# Minibinder variants against a CheY-like chemotaxis protein

The target is a CheY-like chemotaxis protein from Tahibacter.

Target sequence: MAGSIPWQGGRTVVVDDNTAAASMLADFLRLIGHDSEVLPISDVTTLARDILARAPDIAFLDLGLAHIDGRDLAATLRAMGCTSHLVAITGYGRPEDMESTRQAGFDQHWTKPLDVDRVERFMASPPRR

Starting binder: DSRPARIIKEFIKKAIDLHNRILVEGHENMTPEEKAAGRREAREARAELERRLEAAGEEPDPADLAIAYRHYAFLINLLSQ

Predicted complex (target, then binder):
Amino acid sequence: MAGSIPWQGGRTVVVDDNTAAASMLADFLRLIGHDSEVLPISDVTTLARDILARAPDIAFLDLGLAHIDGRDLAATLRAMGCTSHLVAITGYGRPEDMESTRQAGFDQHWTKPLDVDRVERFMASPPRR
Amino acid sequence: DSRPARIIKEFIKKAIDLHNRILVEGHENMTPEEKAAGRREAREARAELERRLEAAGEEPDPADLAIAYRHYAFLINLLSQ
């Protein structure tokens, strides 16, 4: 029966107003074989359009962006037809936060600081929405 | 993964680990002594990376190596502020 097929690379985007953290994650993703682009932060509508234009397999979205709510971004993306796997990244792991991120359209909720071994293992299996 | 690629990945993980510790502590909360210790850790890791790559005897991918050097340079600069 068809099991996991090794993922050989996918397109990713990273949105985080901590540019150093975003760049390190994107660099790590590139090192392990995936295309990765850090997107500039703008208003929710513009950023959602930028993400959709890239058609990523996975988007890593920080929830604590300085002037936009990442949950509003995810909801906007889903309303615009985004089928990307959406990973929420946050400094908070409360159960209420996890449920609200799922309701907004996120598929995963990861707390900071990101464990690079977890990132590597996650990227080894292709995500399905 | 080639031997140089495995070595570089190990040291990029070490750099990310150090960056995570700085983020958890809060850069503005670190003493000058803690910052100096972090700079020494970053310089020692970079030196060890170079030693491990030389011992491997195979040429690393220049793009991979540039990533590692960029991360360590960033950390040293951050801890100098």
């Amino acid at each position: 029966m068809a099991g996991s097929i090794p993922w050989q690379g996918g397109r990713t985007v990273v949105v985080d107003d901590n540019t150093a953290a975003a760049s390190m994650l994107a660099d790590f993703l590139r090192l392990i074989g995936h295309d990765s682009e850090v997107l500039p932060i703008s208003d929710v509508t513009t950023l959602a359009r930028d993400i959709l234009a890239r058609a990523p397999d996975i988007a890593f979205l920080d929830l604590g962006l300085a002037h936009i709510d990442g949950r509003d971004l995810a909801a906007t993306l889903r309303a615009m037809g985004c089928t990307s796997h959406l990973v929420a990244i946050t400094g908070y792991g409360r159960p209420e936060d996890m449920e609200s991120t799922r309701q907004a359209g996120f598929d995963q909720h990861w707390t900071k600081p990101l464990d690079v071994d977890r990132v590597e293992r996650f990227m080894a299996s292709p995500p399905r929405r | 993964d080639s031997r140089p690629a495995r070595i570089i990945k190990e040291f990029i993980k070490k750099a990310i680990d150090l960056h995570n510790r700085i983020l958890v502590e809060g850069h503005e909360n670190m003493t000058p002594e803690e910052k100096a210790a972090g700079r020494r850790e970053a310089r020692e890791a970079r030196a060890e990376l170079e030693r491990r790559l030389e011992a491997a005897g195979e040429e690393p991918d220049p793009a991979d190596l540039a990533i590692a050097y960029r991360h360590y340079a960033f950390l040293i600069n951050l801890l100098s502020q």

All structures and binding effects described here come from computed models of the complex, not from measurement.

## The target's Pro113 loop and Met24 helix

The first design mutates binder Asn20 to Trp and Ile67 to Arg. In the starting baseline, Asn20 rests on target Pro113 and hydrogen-bonds to the Leu114 backbone, while Ile67 contacts target Asp27. Predicted binding is essentially unchanged, and the baseline stays. Trp20 reaches a patch including target Met24, Leu25 and Phe28, but Arg67 makes little contact and binder Arg70 loses its salt bridge to target Asp27. Gains and losses may cancel.

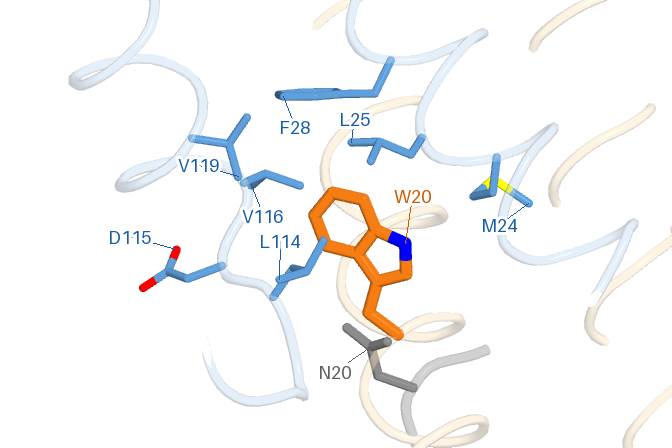
Asn20 to Trp near target Met24, Phe28 and Leu114, with the old side chain gray, the new one orange and target residues blue. These views use one predicted model apiece and draw its polar contacts as dashes; the text follows the consensus of the predictions, so the two can differ.

The next design combines Asn20 to Ile, Leu23 to Val, Phe74 to Tyr and Leu75 to Met. Asn20 meets the target loop, Leu23 grazes target Asn18, and Phe74 and Leu75 cover target Met24. Predicted binding is far weaker. No reliable complex emerges, so contacts cannot identify the cause.

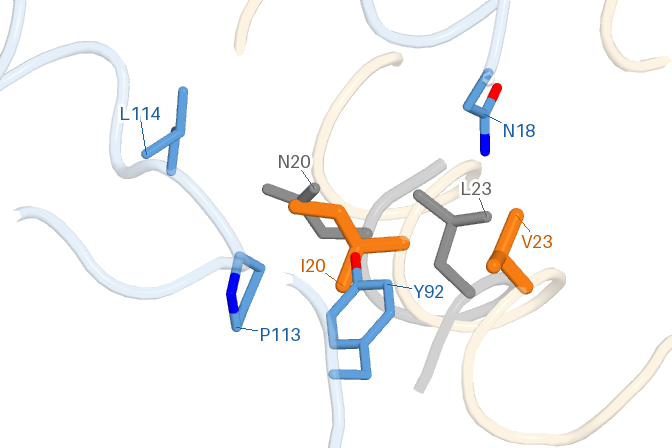
Asn20 to Ile and Leu23 to Val, with target Asn18, Pro113 and Leu114.

Binder His71, which lies on target Met24 and hydrogen-bonds to Asp27, is mutated to Tyr alone. This is predicted to impair binding. The binder's placement becomes uncertain, but the larger ring may fit this partly polar site less well.

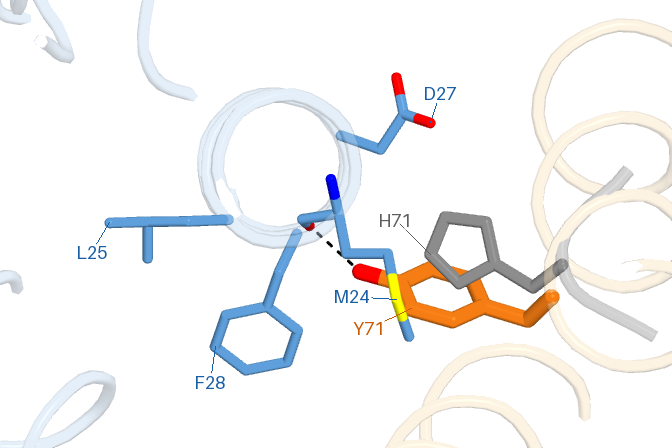
His71 to Tyr, with target Met24 and Asp27.

Lys9 to Met, Ile16 to Gln, Phe74 to Pro and Leu75 to Lys come together. Lys9 contacts target Leu31 and pairs with Glu120, while the other three all touch target Met24. The set is predicted to impair binding severely, and the model settles on no clear arrangement. Polar groups on a hydrophobic surface and a proline within a helix are both plausible causes.

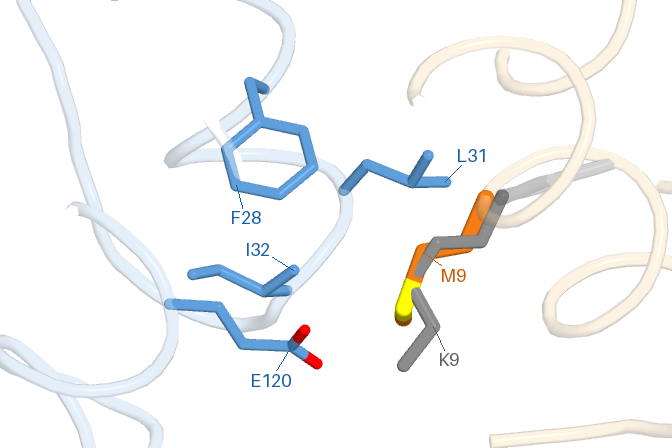
Lys9 to Met, with target Leu31 and Glu120.

## The target's Asp117, Asp27 and Leu31

Binder Asp17, which has no steady target contact, is mutated to Arg. Predicted binding is far stronger, and this design becomes the baseline. Arg17 forms a salt bridge with target Asp117. The gain probably comes from replacing a negative charge near an acidic surface with a long, positive side chain.

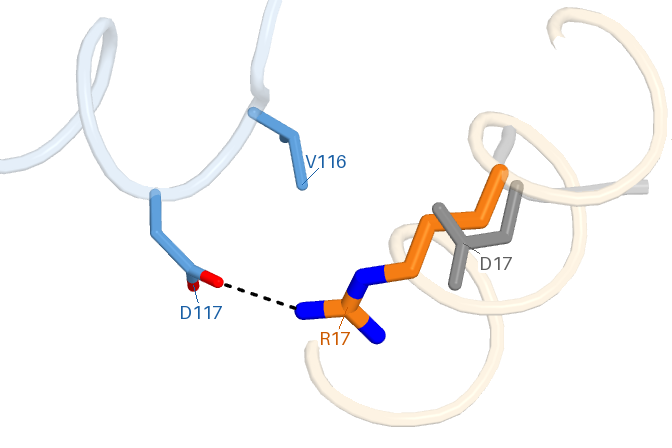
Asp17 to Arg, with target Val116 and Asp117.

On this baseline, binder Val24 to Met accompanies His71 to Tyr. Val24 touches target Pro113, and His71 hydrogen-bonds to target Asp27. The pair is predicted to impair binding. The new methionine still touches Pro113, but Tyr71 bonds to the backbone of target Met24 instead, and binder Ile16 and His19 lose some packing. Since Tyr71 also fares poorly alone, it is the likelier cause.

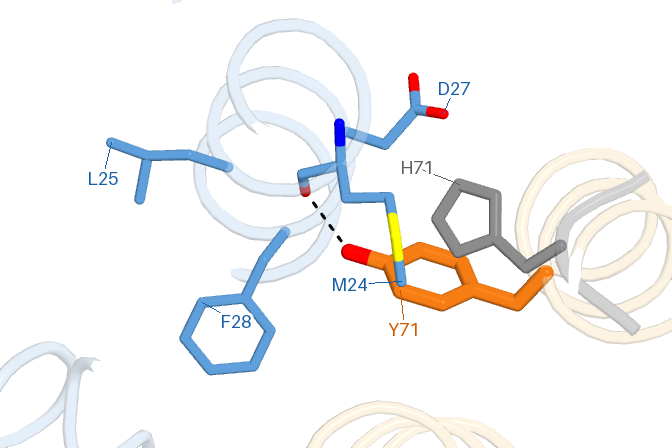
His71 to Tyr, with target Met24, Asp27 and Phe28.

Another design makes Lys9 to Ala, Ile12 to Leu, Asn20 to Ser and His71 to Asn. Lys9 and Ile12 touch target Leu31, while Asn20 and His71 hydrogen-bond to target Leu114 and Asp27. Together they are predicted to improve binding, and all four enter the baseline. Leu12 spans target Asp27, Phe28 and Leu31, and Asn71 keeps its hydrogen bond. Ala9 gives up the salt bridge to target Glu120, and Ser20 only brushes the loop. Broader packing may outweigh these losses, though no mutation is isolated.

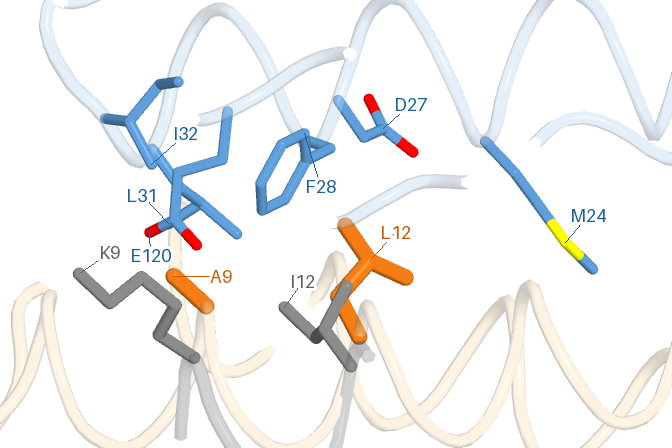
Lys9 to Ala and Ile12 to Leu, with target Asp27, Phe28, Leu31 and Glu120.

## Around target Phe28 and Glu120

Ala9 to Lys, Leu12 to Phe, Ile16 to Tyr and Asn71 to His are tested together. Ala9 and Leu12 contact target Leu31, while Ile16 and Asn71 contact target Met24. Predicted binding stays about level, so none is kept. Lys9 regains the salt bridge to target Glu120 and Phe12 reaches target Met24, but binder Phe74 and Leu75 lose that methionine. The larger rings may simply redistribute the packing.

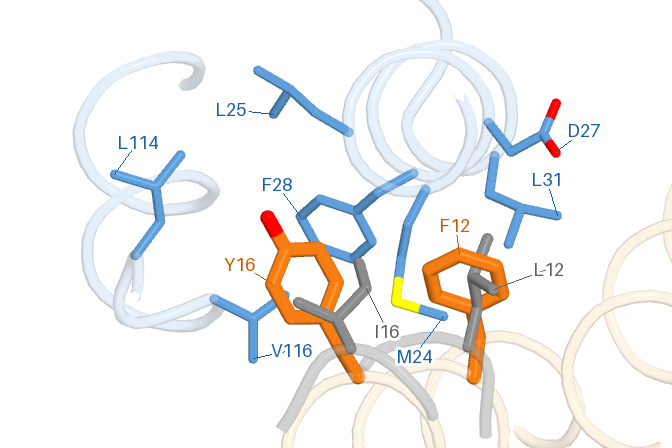
Leu12 to Phe and Ile16 to Tyr, with target Met24, Phe28, Leu31 and Val116.

Ala9 to Lys is then paired with Ile67 to Leu, replacing side chains on target Leu31 and Asp27, respectively. Predicted binding is much weaker. Lys9 pairs with target Glu120 and lies against Phe28, Leu31 and Ile32, while Leu67 retains its contact. Binder Arg70 now approaches target Arg30. That repulsion may contribute, but Lys9 is tolerated in other designs, and the contacts do not readily explain so large a drop.

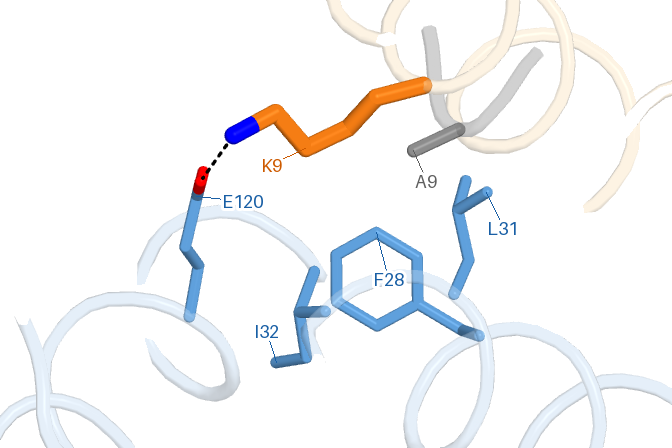
Ala9 to Lys, with target Phe28, Leu31, Ile32 and Glu120.

Binder Ala5, which just reaches target Leu31, is mutated to Asn. No clear change in binding is predicted, and Ala5 stays. Asn5 is equally peripheral, which probably explains the indifference, despite new contacts elsewhere such as a salt bridge from binder Arg6 to target Glu120.

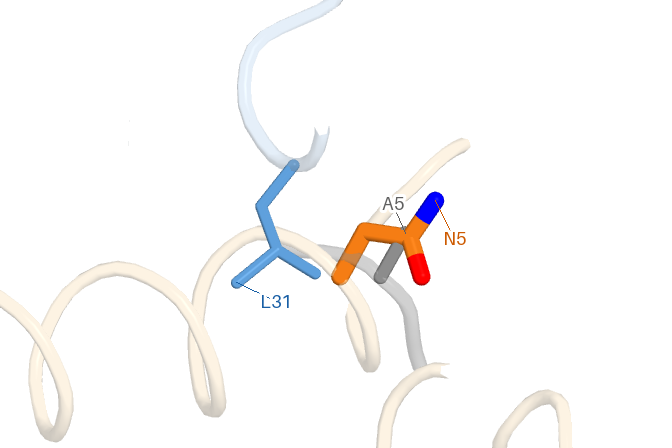
Ala5 to Asn, with target Leu31.

The following design carries Lys13 to Trp, Leu23 to Ser, Asp64 to Met and Asn71 to Arg. Lys13 bridges target Asp117 and Glu120; the others lie by target Asn18, Leu31 and Asp27, respectively. The combination is predicted to impair binding greatly, leaving no dependable model of the complex. Removing Lys13's charge is a plausible but unisolated cause.

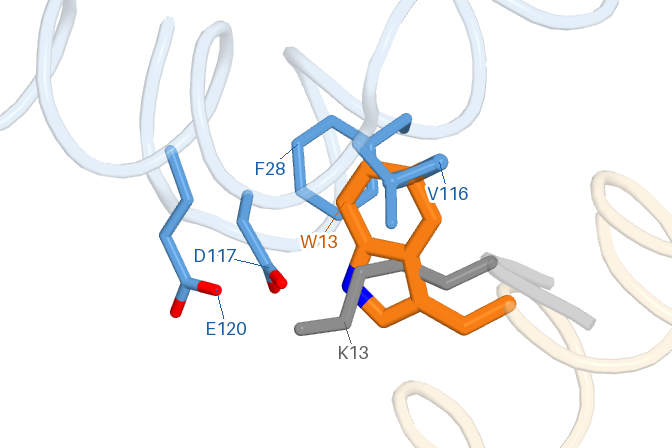
Lys13 to Trp, with target Phe28, Val116, Asp117 and Glu120.

## Target Met24 and the neighbouring loop

Leu75 to Tyr alters a binder residue that rests on target Met24. Predicted binding is weaker. Tyr75 holds no steady contact, and binder Arg70 again nears target Arg30. Leucine's compact, nonpolar side chain seems to suit the methionine better.

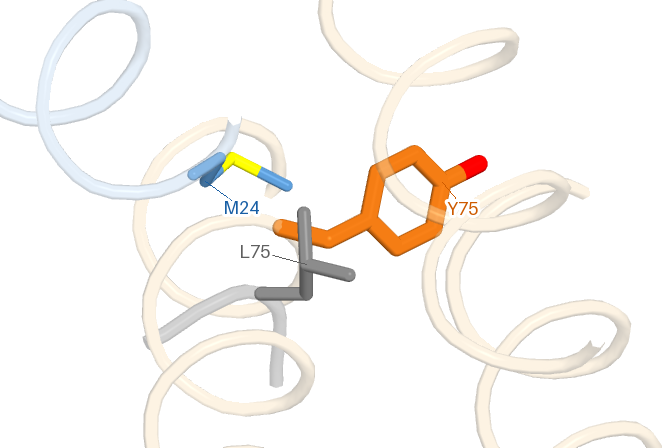
Leu75 to Tyr, with target Met24.

Ser20 to Asn and Asn71 to His return two binder positions to their starting residues. Ser20 skims target Pro113 and Leu114, while Asn71 contacts target Met24 and Asp27. The pair is predicted to improve binding and joins the baseline. Asn20 recovers its packing on Pro113 and its bond to the Leu114 backbone, and His71 adds target Ser23 while still bonding to Asp27. Either or both may account for the gain.

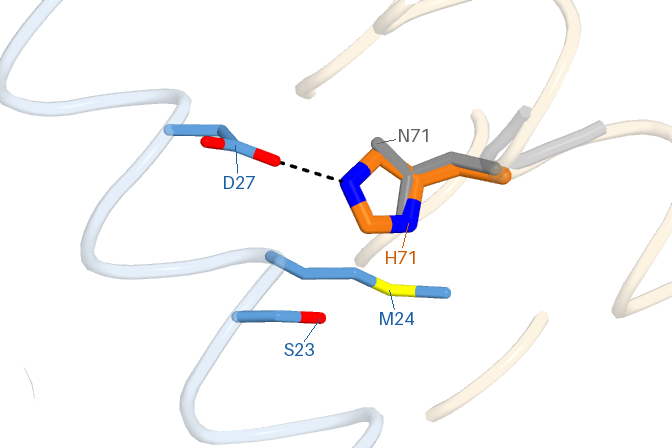
Asn71 to His, with target Ser23, Met24 and Asp27.

Next come Ile16 to Phe and Phe74 to Met. Ile16 sits among target Met24, Phe28 and Val116, and Phe74 covers target Ala20 and Met24. This design has weaker predicted binding. Phe16 trades target Phe28 for Leu114, and neither Met74 nor binder Leu75 reaches target Met24, suggesting a looser hydrophobic centre.

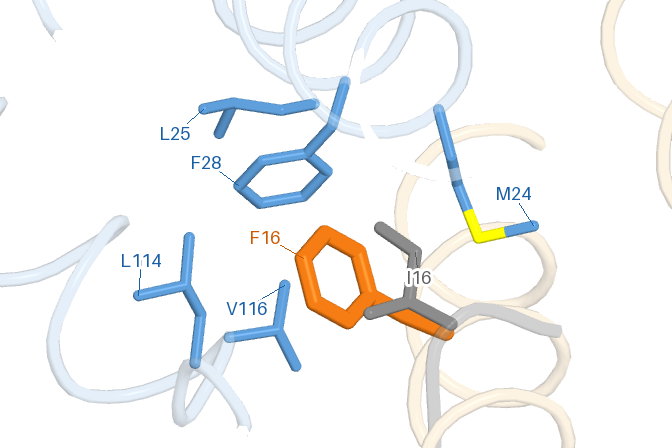
Ile16 to Phe, with target Met24, Phe28, Leu114 and Val116.

His19 to Trp is combined with Asn20 to Tyr. His19 touches target Ala20, Ala21 and Met24, and Asn20 bonds to the target loop. These mutations are predicted to impair binding. Trp19 loses target Ala21, while Tyr20 lies along target Lys112, Pro113 and Leu114 without the backbone hydrogen bond. Added bulk apparently fails to replace those contacts.

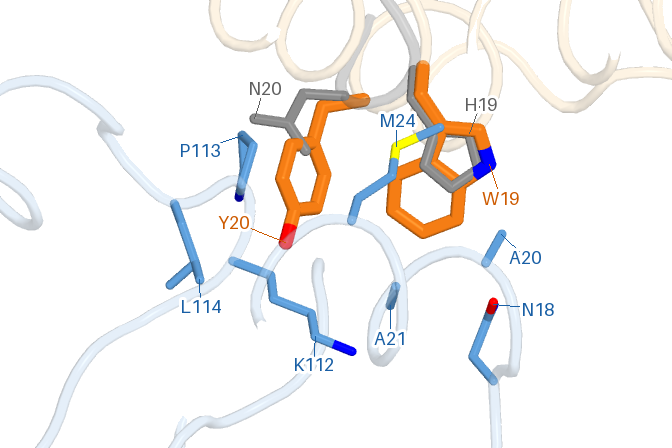
His19 to Trp and Asn20 to Tyr, with target Ala20, Met24, Pro113 and Leu114.

## The edge at target Leu31 and Asp27

Binder Asp64, which leans on target Leu31, is mutated to Ala. Predicted binding is about the same, and the baseline keeps Asp64. Ala64 scarcely reaches Leu31, so this contact probably contributes little.

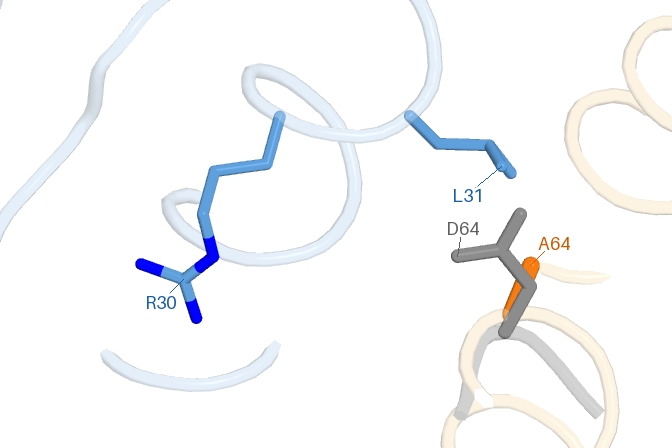
Asp64 to Ala, with target Arg30 and Leu31.

Asn20 to Val and Arg70 to Asn change the binder's partners for the target Leu114 backbone and Asp27, respectively. Weaker binding is predicted. Val20 keeps only its contact with target Pro113, and Asn70 has no steady partner. The lost hydrogen bond, the lost salt bridge or both may be responsible.

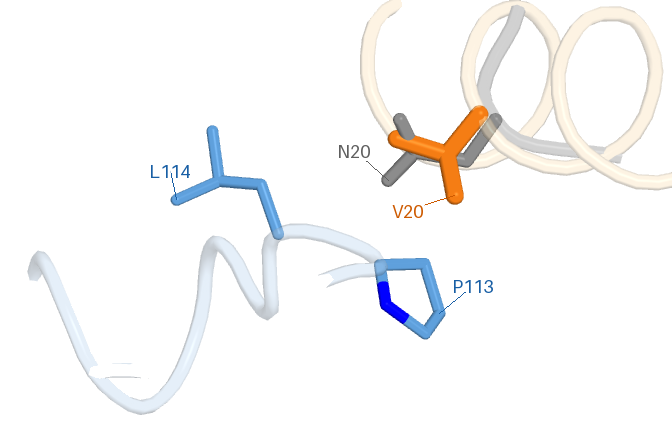
Asn20 to Val, with target Pro113 and Leu114.

## The whole interface

The best design is the baseline with Asn20 and His71 restored. It differs from the start by Lys9 to Ala, Ile12 to Leu and Asp17 to Arg, and its predicted binding is far stronger, with a confidently modelled interface.

Final binder: DSRPARIIAEFLKKAIRLHNRILVEGHENMTPEEKAAGRREAREARAELERRLEAAGEEPDPADLAIAYRHYAFLINLLSQ

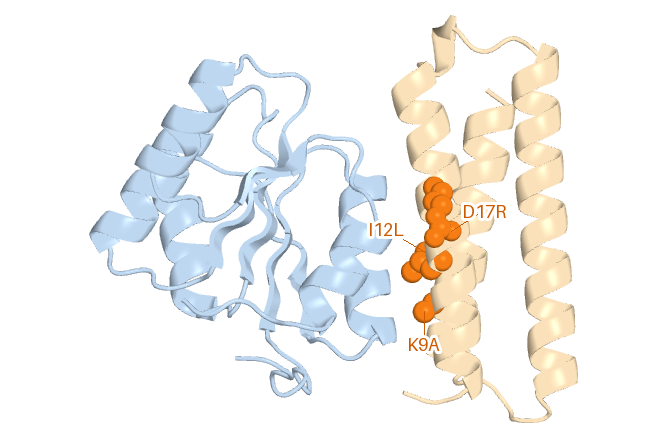
The final complex, with the target pale blue, the binder pale orange and side chains that differ from the start as orange spheres.

The predictions favor a binder that covers target Met24, Phe28, Leu31 and Val116 with fitted hydrophobic side chains: Leu12 and Ile16 on its first helix, beside a small Ala9, and Phe74 and Leu75 on its third. They also favor positive charge facing target Asp117 and Glu120, supplied by Lys13 and Arg17, the latter being the clearest single gain. Around this centre, the preferred polar partners are binder Asn20 for the target Leu114 backbone, and binder His71 and Arg70 for target Asp27. Binder positions 5 and 64 tolerate the single mutations tested.

The models disfavor aspartate at binder position 17 and tyrosine at 71 or 75. Less directly, the combined mutations argue against polar residues in the hydrophobic centre, proline within the third helix and removal of the charge at position 13.